Q: The target is the copper chaperone PCu(A)C from Pseudomonadota.

Target sequence: MSAHDFLLPRLRYHLVLNARRLVIACCGLLICSRPGIAHEYYAKQFVLIHPWTEPTEPGQTDARVHFRLESITGPDRLLGASFPFRAREVELRAGPDDAVPALTAIDISPGERFEFVPSGVHLLIKGLTEPLSADRSYPLVLRFESSGTLVVMMSMSGVD

Starting minibinder sequence: SDEEARFIIRMFEKILDTVKEAREEVDDEEWEEYAKKVRPFAKAVYDNVIDYMSPENQKELRRIYDEIMDAAKQR

A: All structures and effects on binding here are computed, with a model scoring each interface, and none is measured.

Q: What does p.Ser1Gly/p.Glu30Asp/p.Val49Ile do to the binder?

A: It gives a large predicted loss, so the starting design remains the parent sequence. Binder position 1 still grazes target Phe85, and Ile49 in helix 2 rests against that ring as valine does. Asp30 brushes target Leu17, where glutamate has no steady partner. The binder shifts, but these similar contacts do not explain the loss.

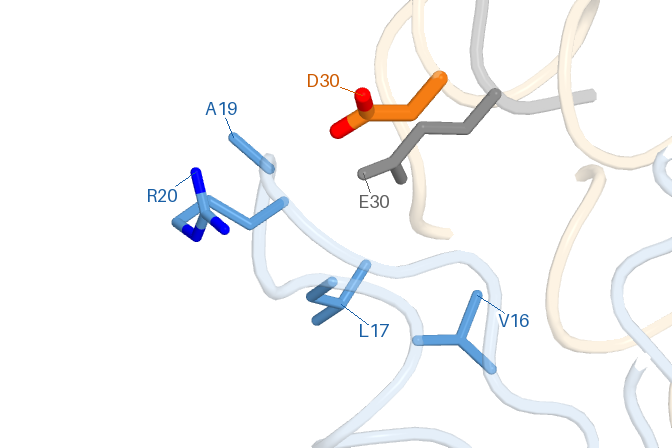
The p.Glu30Asp change near target Val16, Leu17 and Arg20, with the old side chain gray, the new one orange and target residues blue. In every panel, a dashed line is a polar contact in that particular model; the text counts only contacts that most of the models share.

Q: What about p.Ala5Met/p.Asn48Ile?

A: Predicted affinity decreases sharply, and the model cannot place the binder reliably. In the parent sequence, Ala5 in helix 1 touches target Phe85, while Asn48 in helix 2 hydrogen-bonds to target Arg86 and Arg136. Isoleucine has no polar side chain to offer these arginines, and methionine may crowd the ring. Either could be responsible.

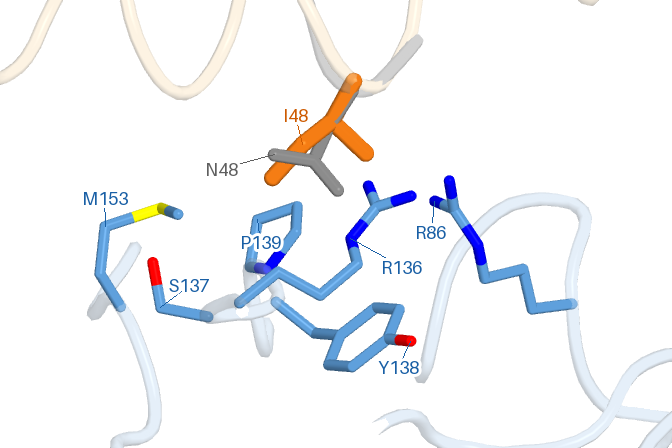
The p.Asn48Ile change laid onto the parent's pose, near target Arg86, Arg136 and Pro139.

Q: How does p.Glu4Lys/p.Lys37Met/p.Ala44Asn fare?

A: It is far inferior by the score, with no dependable pose. The binder's original Glu4 lies against target Pro84 and Phe85, hydrogen-bonding to the latter's backbone. Its Lys37 bonds to the backbone of target Cys32, and its Ala44 meets target Met153. Reversing a charge, removing an amine and enlarging a small contact residue could each disturb the fit.

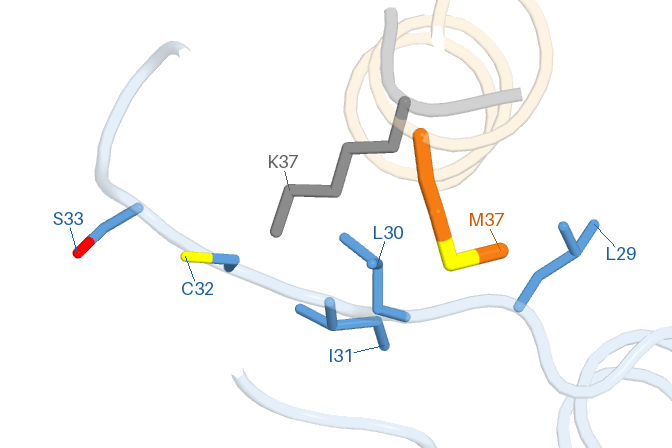
The p.Lys37Met change laid onto the parent's pose, beside target Leu30, Ile31 and Cys32.

Q: And p.Thr18Asn/p.Ala44Gly?

A: This pair is expected to enhance affinity and becomes the parent sequence. Both positions actually lose contact: Asn18 in helix 1 gives up threonine's hold on target Cys27, and Gly44 in helix 2 only skims target Met153. The binder settles differently, bringing its Asn48 against target Tyr138. That repositioning may matter, but neither change can be credited alone.

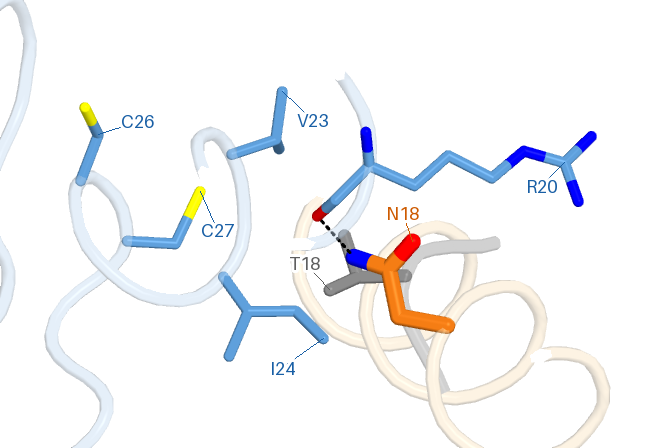
The p.Thr18Asn change near target Val23, Cys26 and Cys27.

Q: What follows from p.Glu4Phe/p.Glu30Ser/p.Asn48Asp?

A: A large predicted loss follows, and the pose becomes uncertain. Phenylalanine cannot reproduce the side-chain hydrogen bonding of binder Glu4. Aspartate is the size of Asn48 but lacks its amide donor, which may serve the bond to the backbone of target Ser137. Binder Glu30 only grazes target His14, so its replacement seems a less likely cause.

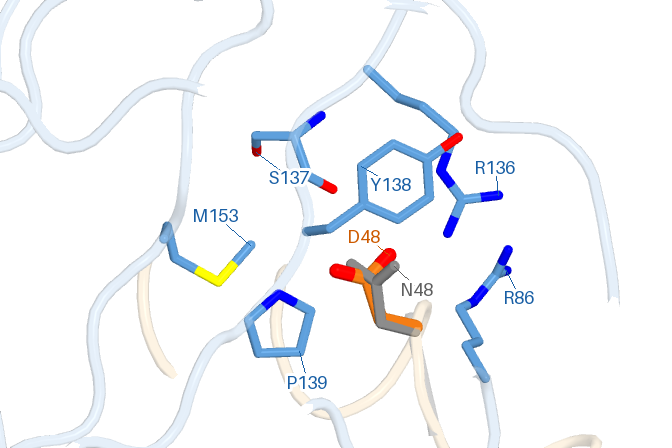
The p.Asn48Asp change laid onto the parent's pose, near target Arg136, Ser137 and Pro139.

Q: What is the outcome of p.Glu4Met/p.Glu33Thr/p.Gly44Val?

A: The candidate is expected to hurt badly, and no trustworthy pose emerges. Methionine keeps roughly the length of binder Glu4 without the carboxylate, suggesting that packing alone may not suffice by target Phe85. However, branched Val44 could also crowd target Met153. Binder Glu33 has no steady contact to lose.

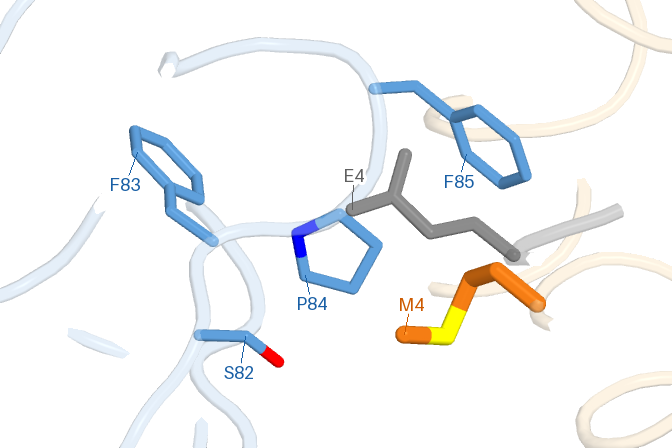
The p.Glu4Met change beside target Pro84 and Phe85.

Q: How about p.Asn18Glu/p.Lys37His/p.Gly44Ala?

A: Predicted affinity is about unchanged, and the parent sequence stays. Binder position 18 still lacks a steady partner, while His37 keeps target Ile31 but lets go of Leu30. Ala44 restores packing with target Met153, and in the shifted pose binder Asn48 trades target Tyr138 for a bond to Arg86. Either alanine or glycine appears workable at position 44.

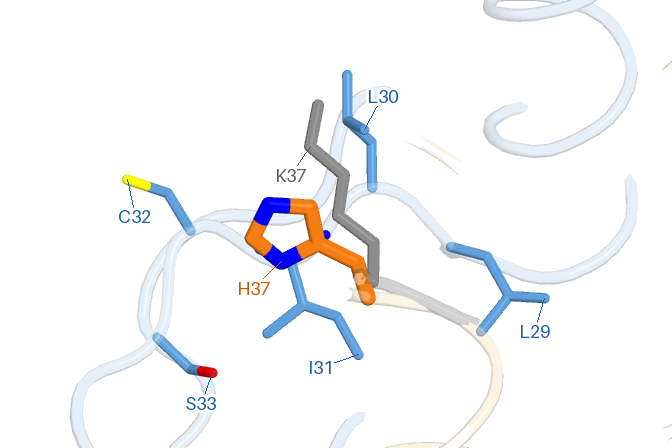
The p.Lys37His change near target Leu30, Ile31 and Cys32.

Q: What happens with p.Met11Tyr/p.Asp66Asn?

A: There is a predicted gain, and both changes enter the parent sequence. Met11 in helix 1 simply packs against Val151 on a target strand, whereas Tyr11 also hydrogen-bonds to that residue's backbone. A ring bearing a hydroxyl suits a site offering both a nonpolar side chain and exposed backbone. As the pose adjusts, binder Asn18 and Glu21 reach target Val23. Position 66 in helix 3 has no steady target contact, so tyrosine is the likelier contributor.

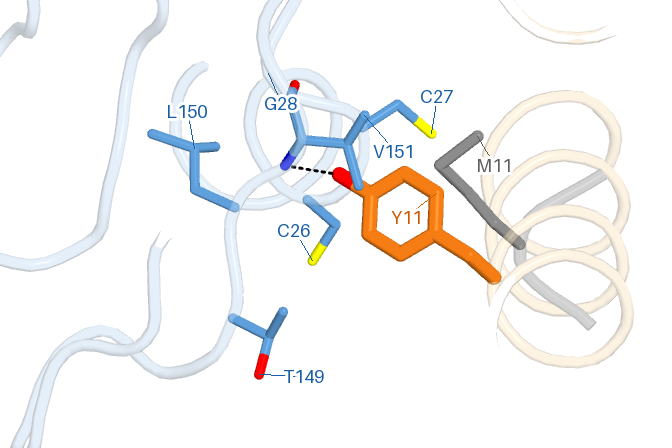
The p.Met11Tyr change beside target Thr149, Leu150 and Val151.

Q: What does p.Asn18Asp/p.Lys36Arg do?

A: It is level with the parent sequence by the score and is not kept. Binder Asn18 bonds to the backbone of target Val23 and lies against Cys27, while Asp18 merely brushes Cys27. Binder Val38 and Phe41 also release target Leu29, apparently at little cost. Position 36 makes no steady contact with either side chain.

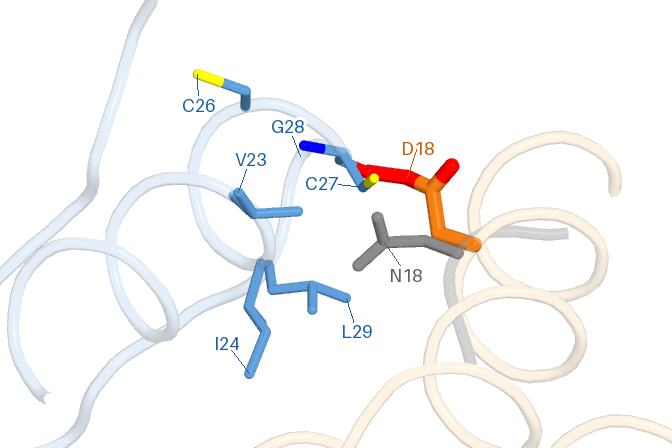
The p.Asn18Asp change near target Val23, Cys27 and Leu29.

Q: And p.Ile15Leu/p.Asn18Asp?

A: No real difference in affinity is predicted. Binder Leu15 meets target Cys27 just as isoleucine does, a conservative exchange between nonpolar isomers. Asp18 again loses the backbone bond and only skims target Ile24 and Cys27. The parent sequence stands.

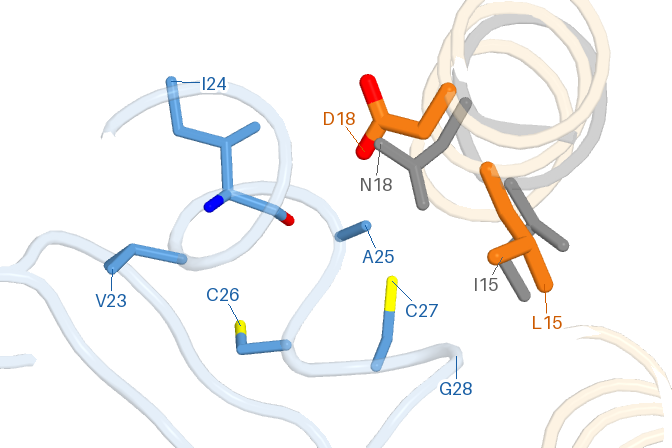
The p.Ile15Leu and p.Asn18Asp changes near target Val23, Ile24 and Cys27.

Q: How does p.Ile8Leu/p.Asn18Asp/p.Asp27Ser compare?

A: It is expected neither to help nor to hurt, so it is set aside. Leu8 in helix 1 reaches target Phe85, which isoleucine does not steadily do, and binder Val45 gains target Pro139. Meanwhile, the shifted binder loses contacts with target Val23 and Leu29, and Asp18 moves to target Leu7. These effects may cancel. Binder loop position 27 stays unengaged.

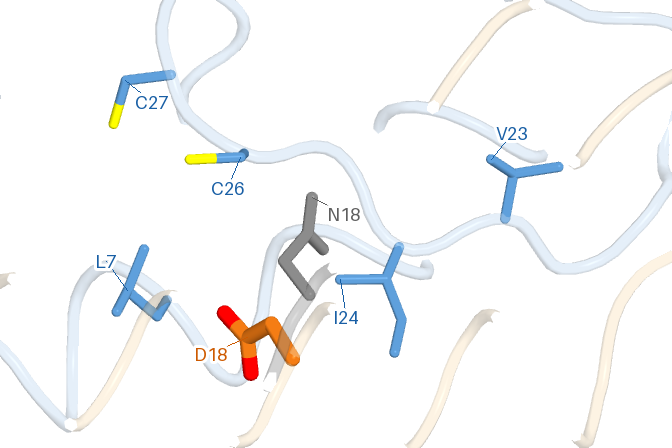
The p.Asn18Asp change with target Leu7, Val23 and Cys27.

Q: What about p.Asn18Asp/p.Gln74Ser?

A: Predicted affinity holds steady, as does the parent sequence. Binder position 74 has no lasting target contact before or after. Asp18 keeps only a light touch on target Cys27, and other binder contacts with target Val23, Ile24 and Cys32 lapse. This part of the target seems to contribute little.

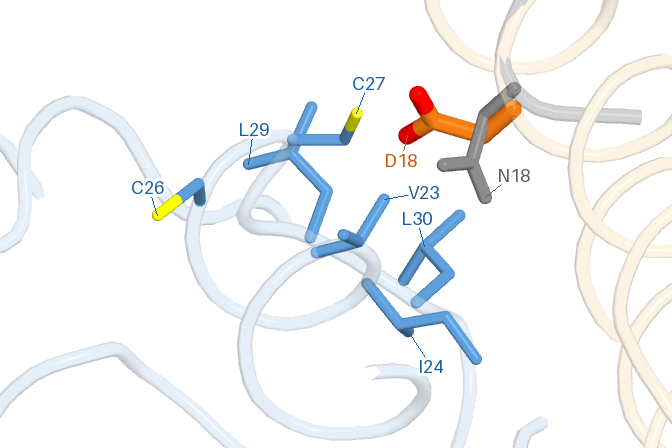
The p.Asn18Asp change near target Val23, Ile24 and Cys27.

Q: What comes of p.Glu25Phe/p.Asn48Ser/p.Met53Trp?

A: The candidate is expected to reduce affinity greatly, and its placement is unreliable. Serine is polar but probably too short to maintain binder Asn48's links to target Arg86, Arg136 and Ser137. Binder Met53, in the loop after helix 2, rests on target Phe85, where tryptophan may be too bulky. Binder Glu25 has no steady partner in the parent sequence.

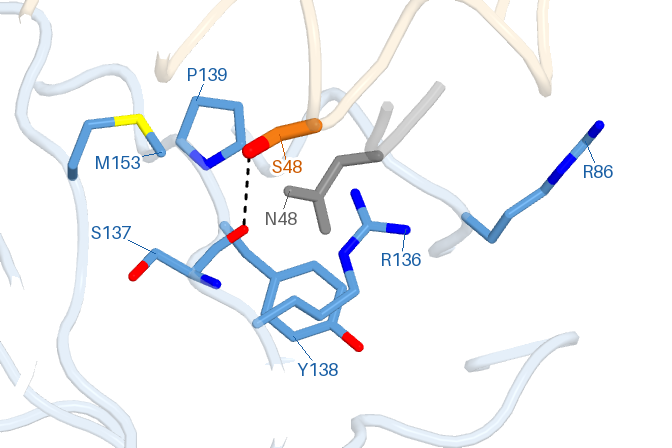
The p.Asn48Ser change among target Arg86, Arg136 and Ser137.

Q: And p.Ser1Ala/p.Asn18Leu/p.Asn48Leu?

A: Predicted affinity decreases steeply, again without a credible pose. Binder Ser1 hardly reaches target Phe85, and Asn18's bond to target Val23 has looked dispensable. Suspicion therefore falls mainly on Leu48, which resembles asparagine in shape but puts a nonpolar group beside the target's arginines.

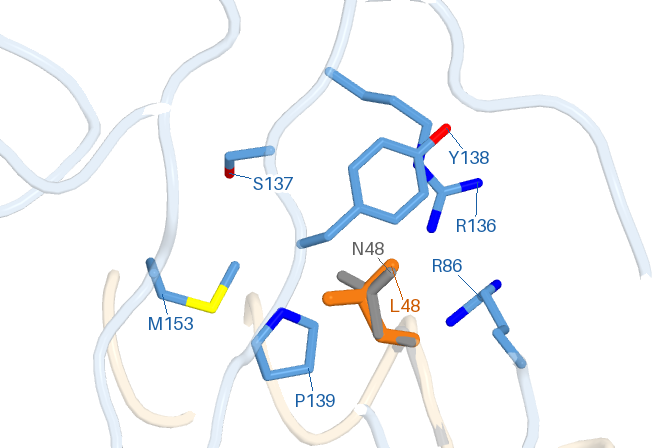
The p.Asn48Leu change laid onto the parent's pose, near target Arg86, Arg136 and Ser137.

Q: What is the effect of p.Lys37Val/p.Asn48Glu?

A: The candidate ties with the parent sequence by the score and is not adopted. Binder Glu48 loses the bond to target Ser137 but forms salt bridges with Arg86 and Arg136, still resting on Pro139. Its charge suits the site. The earlier loss with aspartate could thus reflect shorter reach or the accompanying changes. Binder Val37 retains target Leu30 and Ile31 while releasing Cys32.

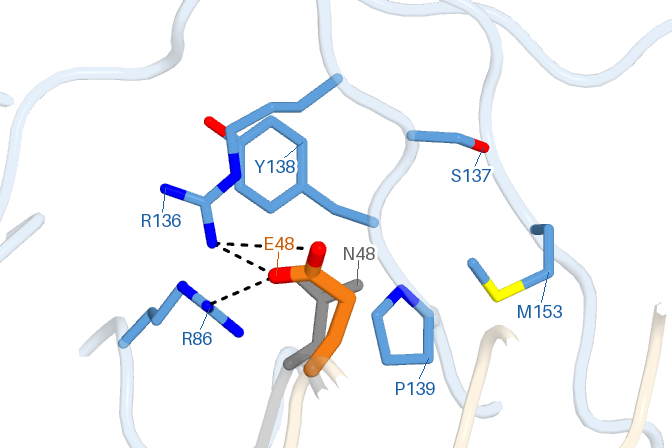
The p.Asn48Glu change among target Arg86, Arg136 and Pro139.

Q: How does p.Ala5Pro/p.Tyr52Leu fare?

A: It brings a predicted loss. Binder Tyr52 in helix 2 packs against target Phe85 and Arg86 and hydrogen-bonds to Arg86 and Glu130. Leucine preserves the packing but loses those bonds, suggesting that the hydroxyl is useful. Binder Pro5 touches Phe85 more fully than alanine, though it could also strain helix 1.

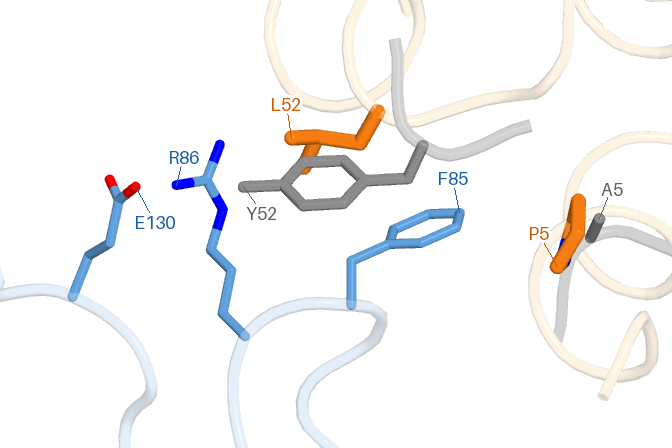
The p.Ala5Pro and p.Tyr52Leu changes with target Phe85, Arg86 and Glu130.

Q: What about p.Phe7Val/p.Ile8Leu/p.Asn18Asp?

A: The set is expected to help and becomes the parent sequence. Binder Phe7 lies across target Val141, Thr149 and Val151, whereas the smaller Val7 only grazes the first two. In the new pose, binder Tyr11 spreads onto target Thr149 and Leu150, Leu8 meets Pro84 and Phe85, and Val45 reaches Pro139. Asp18 rests on target Cys27, while contacts with target Leu29 and Tyr52's bond to target Arg86 disappear. Leu8 and Asp18 give no predicted gain in an earlier combination, so trimming position 7 may be what lets the helix seat better, though it is never tested alone.

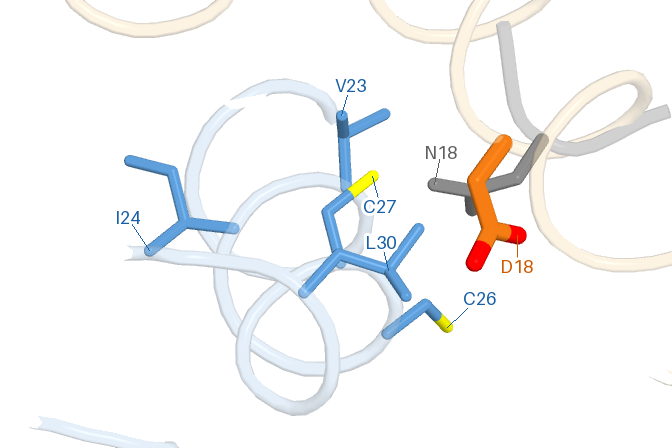
The p.Asn18Asp change near target Val23, Cys26 and Cys27.

Q: What does p.Tyr11Leu/p.Glu25Leu do?

A: It is inferior by the score. Binder Leu11 keeps target Val151 but loses tyrosine's backbone bond and its contacts with Thr149 and Leu150. The pose shifts, and binder Val45 leaves target Pro139. Position 25 gives up only a faint touch on target Val23, so the loss of tyrosine is the more plausible cause.

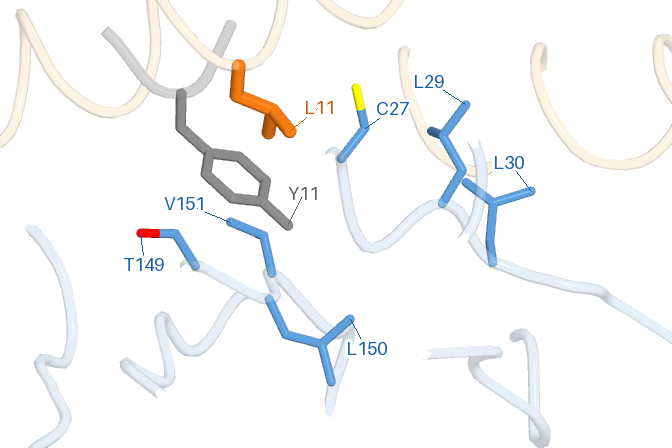
The p.Tyr11Leu change beside target Thr149, Leu150 and Val151.

Q: And p.Lys37Phe/p.Asn48Gln?

A: Predicted affinity barely moves, so the parent sequence is retained. Binder Gln48 hydrogen-bonds to target Arg86 and Arg136 and stays on Pro139, although the Ser137 bond goes. A longer amide appears to fit. As the binder shifts, Phe37 finds target Ala38 in place of lysine's light contacts with Ile31, Cys32 and Ser33.

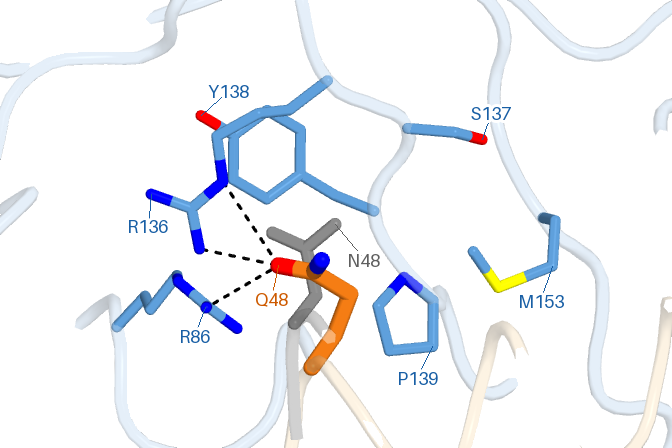
The p.Asn48Gln change among target Arg86, Arg136 and Pro139.

Q: Which design comes out best overall?

A: It carries p.Phe7Val/p.Ile8Leu/p.Met11Tyr/p.Thr18Asp/p.Ala44Gly/p.Asp66Asn relative to the start. It is far superior to the starting design by the score, and its interface is predicted with confidence.

Final sequence: SDEEARVLIRYFEKILDDVKEAREEVDDEEWEEYAKKVRPFAKGVYDNVIDYMSPENQKELRRIYNEIMDAAKQR

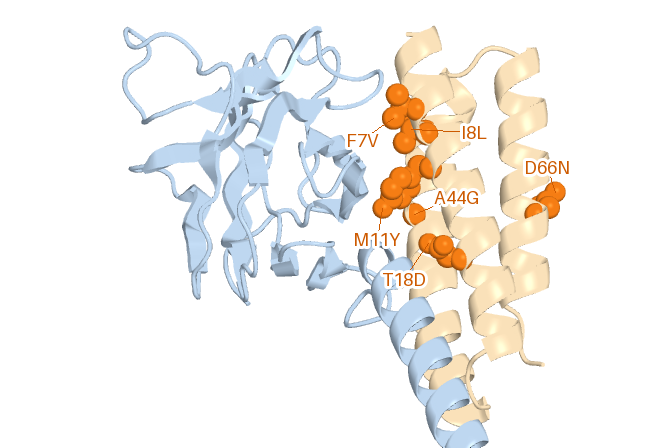
The whole final complex, with the target pale blue, the binder pale orange and the side chains that differ from the start as orange spheres.

Q: What does this target want from a binder?

A: The predictions favor nonpolar packing around target Phe85, supplied by binder Leu8, Val49, Tyr52 and Met53, with hydrogen bonds alongside from Glu4 to the Phe85 backbone and from Tyr52 to target Glu130. Along the target strand from Thr149 to Met153, they favor tyrosine at binder position 11, for both packing and a backbone bond, with a smaller neighbor at position 7. Binder Phe41 covers target Tyr41 and Val151 through Met153, and Val45 covers Pro139 and Met153.

Facing target Arg86 and Arg136, binder position 48 is best served by a polar side chain with enough reach: asparagine, glutamine or glutamate. Position 44 is safest as glycine or alanine, while positions 18 and 37 accept considerable variety.

The predictions argue against replacing Glu4, exchanging Tyr11 or Tyr52 for leucine, enlarging position 44 beyond alanine, or putting isoleucine, leucine, serine or perhaps aspartate at position 48. Each of these appears only alongside other changes, so their individual effects remain inferences.